Q: The target is the AtpZ protein from Bacillaceae.

Target sequence: MQNPKRFRQTMRALALMSTISSYLVGSTLLGIFGGRWLDGYFGTQSTFLIIGLLVGIGTGTYGVFQVVRHFLGDNQ

Starting binder: PPHEELAKGIIKPIVTAGVKAVGEIERNALKEIFAEEGEENEEILEALLELMEEINEEQEAGIISIAEALVPNQ

The two are predicted to dock like this:
Amino acid sequence: MQNPKRFRQTMRALALMSTISSYLVGSTLLGIFGGRWLDGYFGTQSTFLIIGLLVGIGTGTYGVFQVVRHFLGDNQ
Amino acid sequence: PPHEELAKGIIKPIVTAGVKAVGEIERNALKEIFAEEGEENEEILEALLELMEEINEEQEAGIISIAEALVPNQ
């Protein structure tokens, strides 16, 4: 590598992107599958699927915000 | 119109809003990373922003596809 500072900066950005992507996708899918399971339990068509999607994305967005703050050292 | 189609119509806006919100957080974080080291690498920043947008678009499409597949369509 010609400039370790630039390599490190790029690796930090890639690591952040990977973490954010995994967290968002993971929490959203958990919400979707969990909501689908609840739909079967309560006998609804897609009510809990939609609720789970909203909760999963909401929780994921909040978690991404916290991950970004932790990653950048702005943990207050 | 069938209620299953209504449910599928709700999924896309929710996923789009969530991916947009996360995308804004990601963009701000990348700008902060490069601001800490100076803004000498605008080419790298722009390339990462473009890559991030492409990844987010695929995540949005994938999440929408999975959610729509789980909606009963009987």
């Amino acid at each position: 590598m010609q400039n370790p500072k630039r390599f490190r900066q790029t690796m930090r950005a890639l690591a952040l992107m990977s973490t954010i992507s995994s967290y968002l996708v993971g929490s959203t899918l958990l919400g979707i599958f969990g909501g689908r399971w609840l739909d079967g339990y309560f006998g609804t068509q897609s009510t809990f699927l939609i609720i789970g999607l909203l909760v999963g994305i909401g929780t994921g967005t909040y978690g991404v915000f916290q991950v970004v703050r932790h990653f950048l050292g702005d943990n207050q | 119109p069938p209620h299953e189609e209504l449910a599928k119509g709700i999924i896309k806006p929710i996923v789009t809003a969530g991916v947009k919100a996360v995308g804004e957080i990601e963009r701000n974080a990348l700008k902060e990373i490069f601001a800490e080291e100076g803004e000498e690498n605008e080419e790298i920043l722009e390339a990462l922003l473009e890559l991030m947008e492409e990844i987010n678009e695929e995540q949005e499409a994938g999440i929408i596809s999975i959610a729509e597949a789980l909606v009963p369509n009987q």

A: All structures and binding outcomes here are computed predictions, not measurements.

Q: Is I11E/V22E in the binder likely to be harmful to binding?

A: Yes, likely harmful, so the starting design remains the reference for comparison. There, binder I11 rests against target I50 and L53, and binder V22 against target L24, T61 and V64. The variant cannot be placed reliably on the target. Burying charged glutamates in these largely hydrophobic patches is probably costly, though the two substitutions cannot be judged separately.

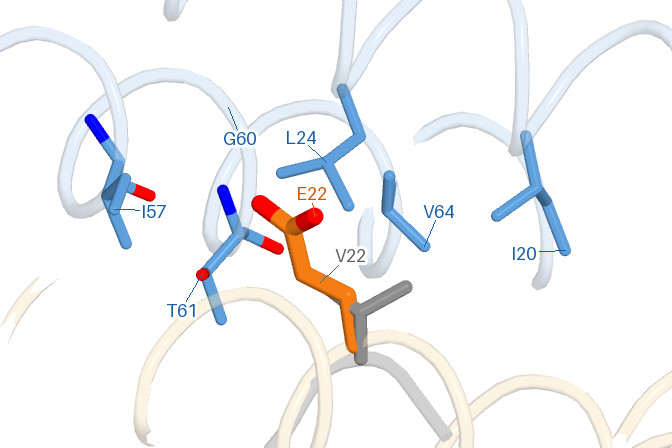
V22E is laid onto the earlier design's pose, with the old side chain gray, the new one orange, and target residues including L24, T61 and V64 blue. In every panel, a dashed line is a polar contact in that particular model; the discussion ignores those that don't recur across predictions.

Q: Tighter or looser predicted binding after E37D/I44V?

A: Neither, really, and the reference stays. In the binder's first helix, E37 forms salt bridges with target K5 and R12, while the shorter aspartate hydrogen-bonds to target Q9 instead. Binder position 44, in the second helix, only grazes target T10 either way. The salt bridges appear dispensable.

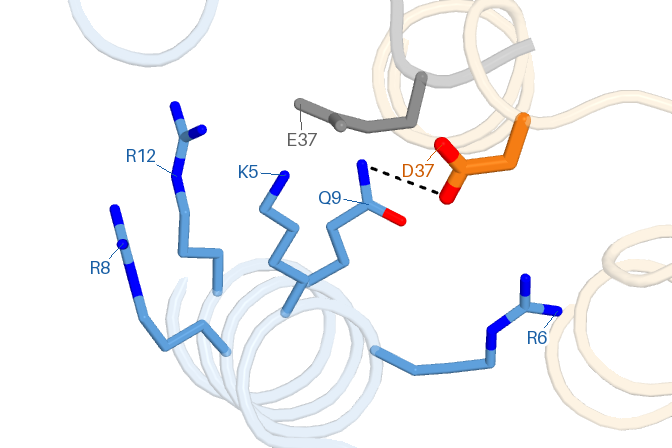
E37D is shown with target K5, Q9 and R12.

Q: How's predicted binding affected by L30I/L48Q?

A: Positively, and this variant becomes the reference. Binder position 30 shifts its contact from target A13 to M17. Binder Q48 settles against both, which the leucine only skimmed. Closer packing around the methionine from both helices may outweigh the contacts lost elsewhere, but neither substitution can take the credit alone.

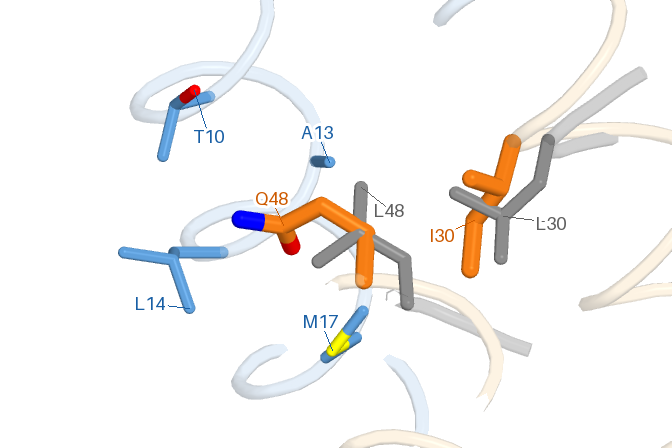
L30I and L48Q are shown with target T10, A13, L14 and M17.

Q: Is L70Y/V71F likely to hurt binding?

A: Yes, it likely does. At the end of the second helix, binder Y70 keeps the leucine's contacts with target F33, R36 and L49 and adds I32. The binder's new loop phenylalanine reaches target S46 as well as L49. However, binder I10 loses target I50, and binder P72 loses target Q45, so the bulky rings may displace neighboring parts of the interface.

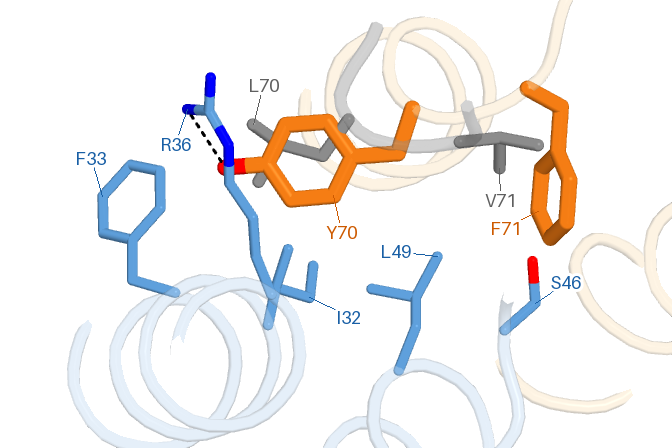
L70Y and V71F are shown with target I32, F33, R36, S46 and L49.

Q: Should binding be tighter or looser after I11V/I33V?

A: Looser, by prediction. Both substitutions shorten side chains in the first helix. Binder V11 keeps target L53 but loses I50, and binder V33 only brushes target Q9, R12 and L72, where the isoleucine made firm contact. Valine probably lacks the reach at one or both sites.

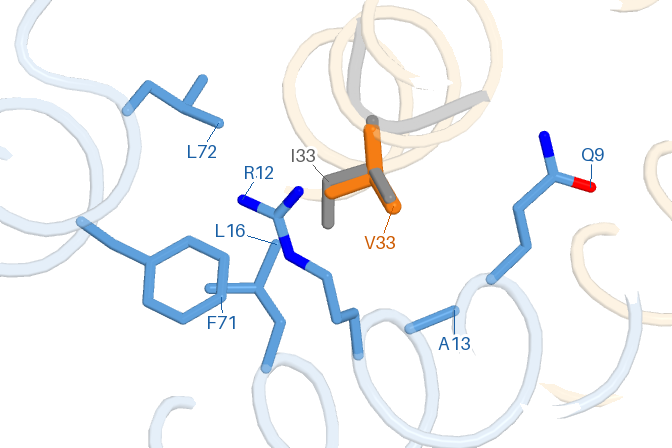
I33V is shown with target Q9, R12, F71 and L72.

Q: How's modelled binding affected by F34H/M52V?

A: It isn't, really, so neither is kept. Binder F34 lies against target Q9 and makes a backbone hydrogen bond to it, whereas the histidine hardly reaches it. Binder Q48 gains a hydrogen bond to that same glutamine, which may compensate. Binder position 52 touches target M17 as either methionine or valine.

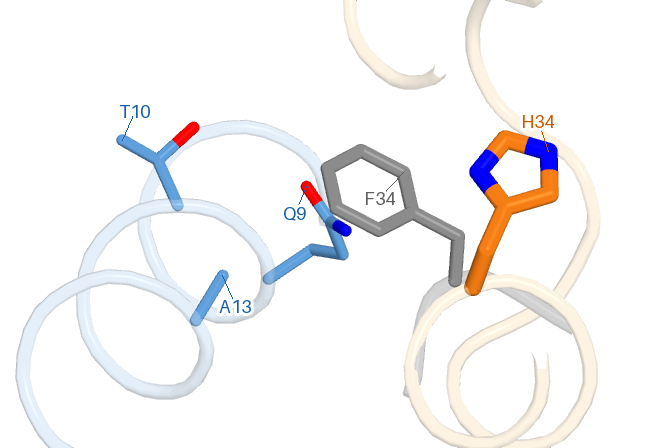
F34H is shown with target Q9, T10 and A13.

Q: Is E26R/I66L likely to be harmful to binding?

A: Yes, likely harmful. Binder position 26 still leans on target I20 despite its reversed charge. Binder position 66 moves from target L29 to F33, and binder Q59 loses its packing against target S21. Either the charge or the altered fit of the second helix could be responsible.

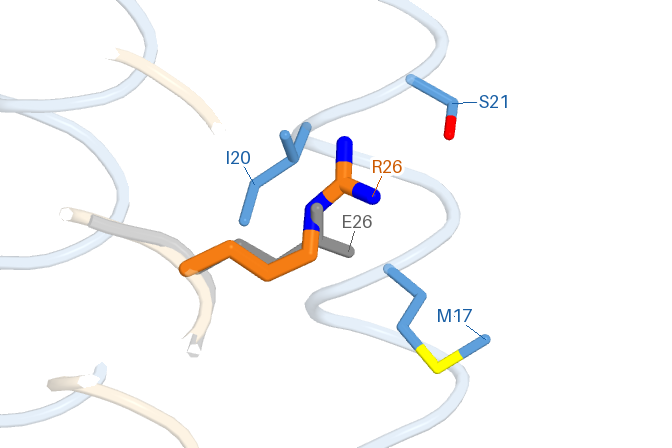
E26R is shown with target M17, I20 and S21.

Q: Tighter or looser binding after A29F/Q48L?

A: Much looser, the prediction says. In the reference, the binder's small A29 sits against target V68, and binder Q48 against target A13 and M17. No dependable bound arrangement emerges for the variant. A phenyl ring may not fit in the alanine's space, and restoring the leucine also undoes half of an earlier favorable pair.

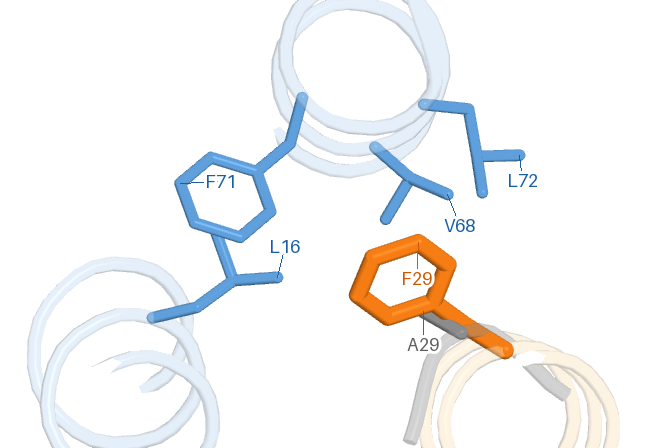
A29F is shown with target L16, V68, F71 and L72.

Q: How's binding expected to be affected by Q48S/I63Y?

A: Negatively. Binder S48 retains only a faint touch on target A13 and M17. Binder Y63 spreads from target T28 onto L24, V25 and L29 and hydrogen-bonds to the target's V25 backbone, but binder I66 loses target L29. The serine may be too short, or the ring may crowd its neighbor.

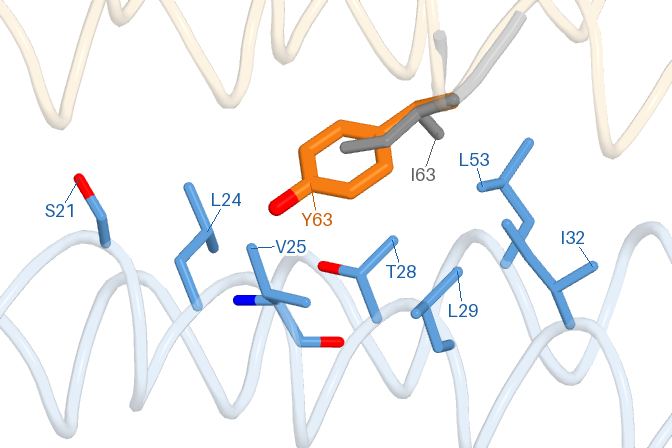
I63Y is shown with target L24, V25, T28 and L29.

Q: Is V15T/E37D/I44L/Q59N likely to harm binding?

A: No, it is likely beneficial, and all four enter the reference. Binder position 15 moves from target L53 to I57, and binder position 37 trades target Q9 and a salt bridge with R12 for contact with K5. Binder position 44 stays on target R6. The shorter binder N59 keeps the hydrogen bond to target S21, while binder I63 gains target V25. The second helix may seat more closely, though no single cause is isolated.

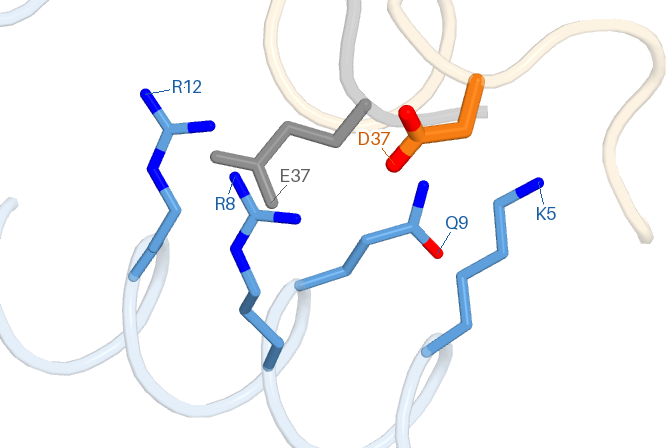
E37D is shown with target K5, R8, Q9 and R12.

Q: Tighter or looser computed binding after E32K/N41D?

A: Neither, really, so the reference stands. Binder position 32 contacts target L72 with either charge, probably through the side chain's hydrocarbon stem. Binder D41 forms a salt bridge with target R6, which the asparagine scarcely reached, yet the pair brings no net gain.

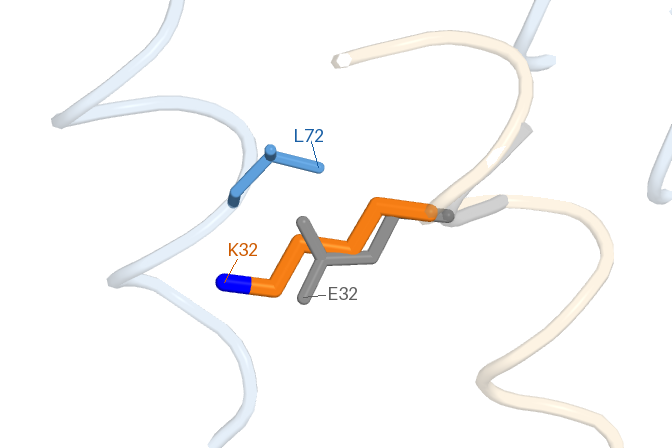
E32K is shown with target L72.

Q: How's predicted binding affected by E40D/N41D/A47E?

A: Hardly at all, and none is carried forward. Binder D41 again pairs with target R6, while binder positions 40 and 47 make no lasting target contact before or after. If the ion pair is exposed, it may do little more than replace interactions with water.

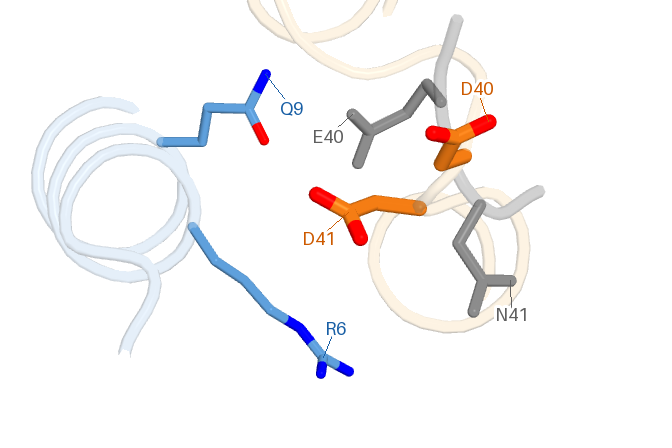
N41D and E40D are shown with target R6 and Q9.

Q: Is P13K/A21V likely to be harmful to binding?

A: No, likely beneficial, and this is the new reference. The contacts don't explain it: binder position 13 has no stable target partner, binder position 21 only grazes target T61 in both forms, and binder I11 loses target I50. Proline disrupts helical hydrogen bonding, so replacing it might steady the first helix.

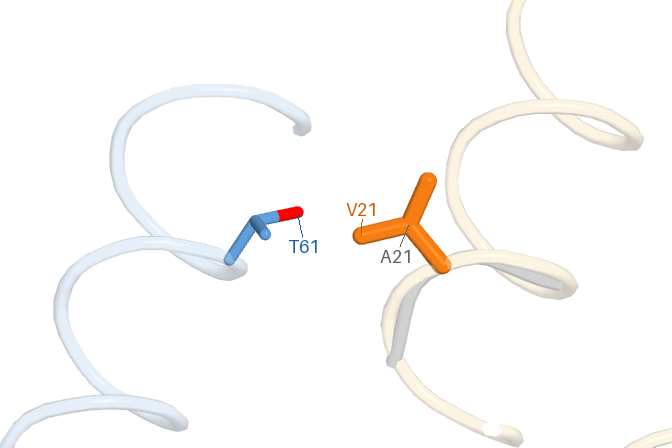
A21V is shown with target T61.

Q: Tighter or looser binding after D37N/N41D/N73P?

A: Tighter, as modelled, and the reference takes all three. Binder positions 37 and 41 both give up hydrogen bonds to target Q9. Binder N37 now hydrogen-bonds to target K5, and binder D41 forms its salt bridge with target R6. Binder loop position 73 has no persistent contact either way. Earlier variants with N41D were neutral, so the bridge alone is an unlikely explanation.

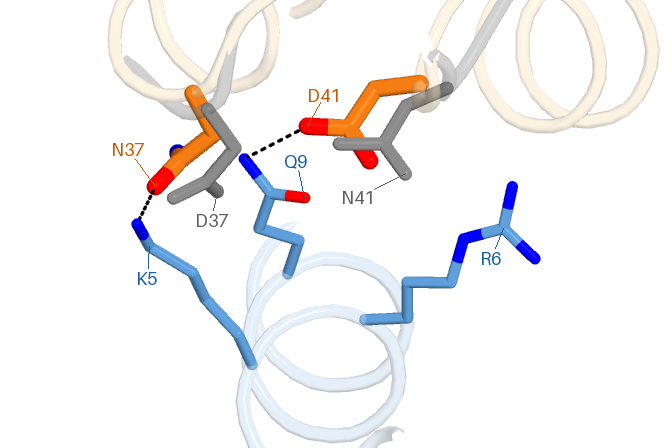
D37N and N41D are shown with target K5, R6 and Q9.

Q: How's computed binding affected by I10Q/E26N/L51F/L70Q?

A: Very negatively. Binder Q10 nearly lets go of target I50. Binder Q70 loses target I32 and the backbone hydrogen bond to target R36, and binder I66 also slips off I32. Binder N26 stays on target I20, while binder F51 adds target L14 to M17. Placing polar amides against hydrophobic patches is a plausible cause, though four substitutions act together.

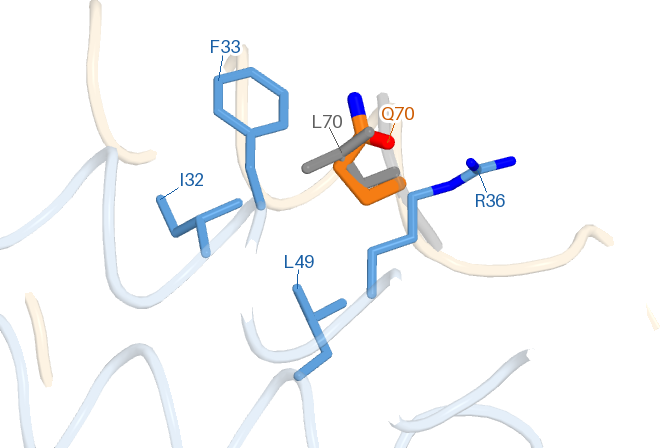
L70Q is shown with target I32, F33, R36 and L49.

Q: Is V22A/I30L/L70I likely to damage binding?

A: Yes, likely severely. Binder A22 keeps target V64 but loses L24 and T61. Binder I70, branched closer to the backbone than leucine, loses target I32 and F33. Binder L30 touches target A13 as well as M17. Thinner hydrophobic packing at two separate sites probably contributes, and binder H3 also loses its hydrogen bond to target Q45.

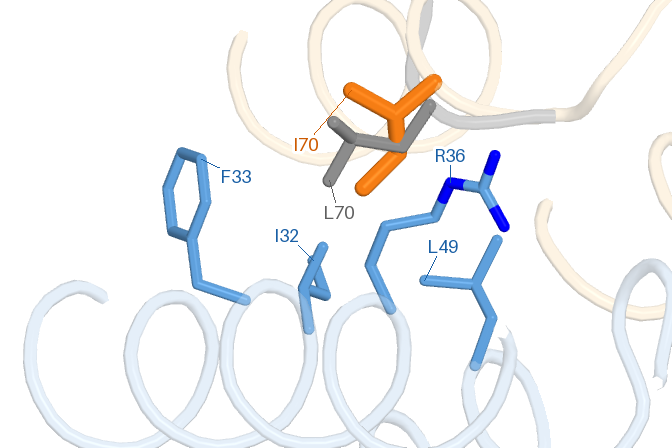
L70I is shown with target I32, F33, R36 and L49.

Q: Tighter or looser predicted binding after H3E/M52Q/I66F/P72D?

A: Far looser. Binder H3 and P72 both contact target Q45, the proline also reaching target R36, and their acidic replacements lose those contacts. Binder Q52 remains on target M17. Binder F66 keeps target L29, I32 and F33, but binder L70 comes off target I32, F33 and L49. The ring may push the leucine away, or the acids may loosen this whole end.

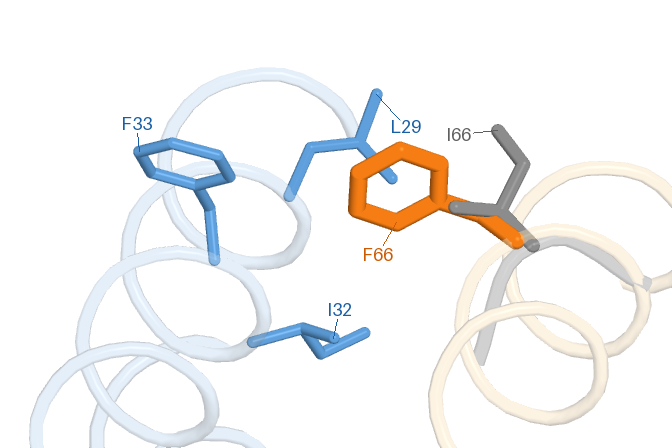
I66F is shown with target L29, I32 and F33.

Q: How's modelled binding affected by L44W/M52V/I63F?

A: Negatively. Binder W44 leaves target R6 for Q9, T10 and A13, hydrogen-bonding to the threonine. Binder V52 keeps target M17, and binder F63 adds target L24 and L29. Meanwhile, binder H3 loses target Q45, and binder F34 loses target Q9. The large rings may gain local contacts at the expense of the overall fit.

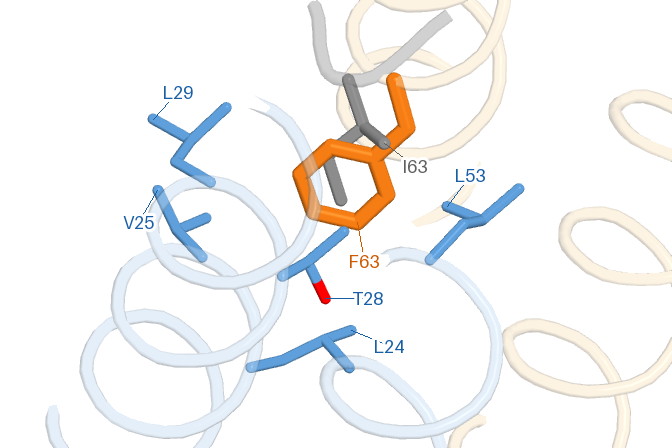
I63F is shown with target L24, V25, T28 and L29.

Q: Is N37E/L44E likely to be harmful to binding?

A: No, likely neutral, so the reference is unchanged. Binder E37 loses the hydrogen bond to target K5 but still touches it, and adds target Q9. Binder E44 stays against target R6 and gains a hydrogen bond to target T10. This polar end of the site seems to accept several arrangements.

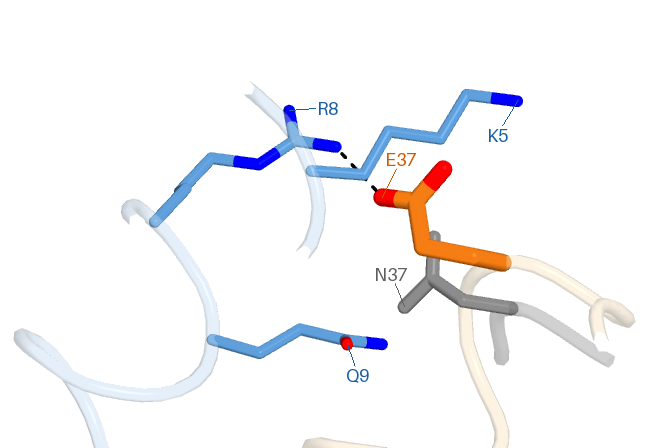
N37E is shown with target K5, R8 and Q9.

Q: Which design is best overall?

A: The reference reached with D37N/N41D/N73P, which is predicted to bind far better than the start. In full, it carries P13K/V15T/A21V/L30I/E37N/N41D/I44L/L48Q/Q59N/N73P.

Final binder: PPHEELAKGIIKKITTAGVKVVGEIERNAIKEIFAENGEEDEELLEAQLELMEEINEENEAGIISIAEALVPPQ

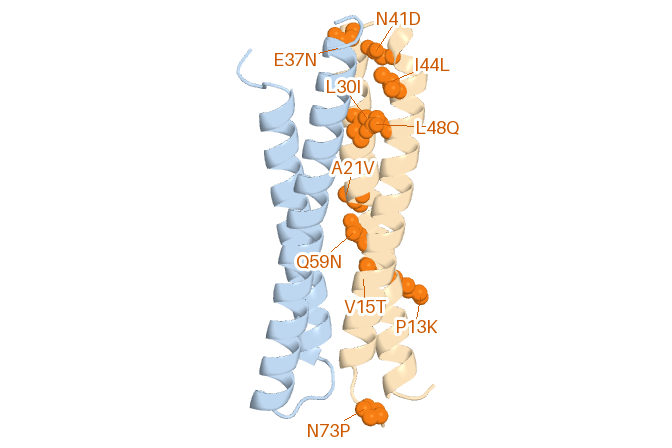
The final complex has the target in pale blue and the binder in pale orange, with side chains that differ from the start as orange spheres.

Q: What does this target want from a binder?

A: The predictions favor two helices presenting mostly aliphatic side chains to a long hydrophobic surface, although every substitution comes with others, so individual preferences are inferences. On the first helix, binder I10, I11 and I14 cover target I50, L53 and L54. Binder V22 fits among target L24, T61 and V64, and the small binder A29 meets target V68. On the second, binder I63, I66 and L70 follow the target from V25 to R36 and across to L49.

Binder I30, Q48, L51 and M52 gather around target M17. Binder N59 offers an amide to target S21, and binder H3 and P72 flank target Q45. Near target K5 and R6, the best design uses binder N37 and D41, but several polar combinations fare similarly. A first helix without proline at binder position 13 may also help.

The predictions disfavor variants that put charges at binder positions 11 and 22, shorten those side chains, or place acids at 3 and 72. The same goes for those that replace binder L70 or put aromatic rings at binder positions 29, 63 or 66, even when a ring adds contacts of its own.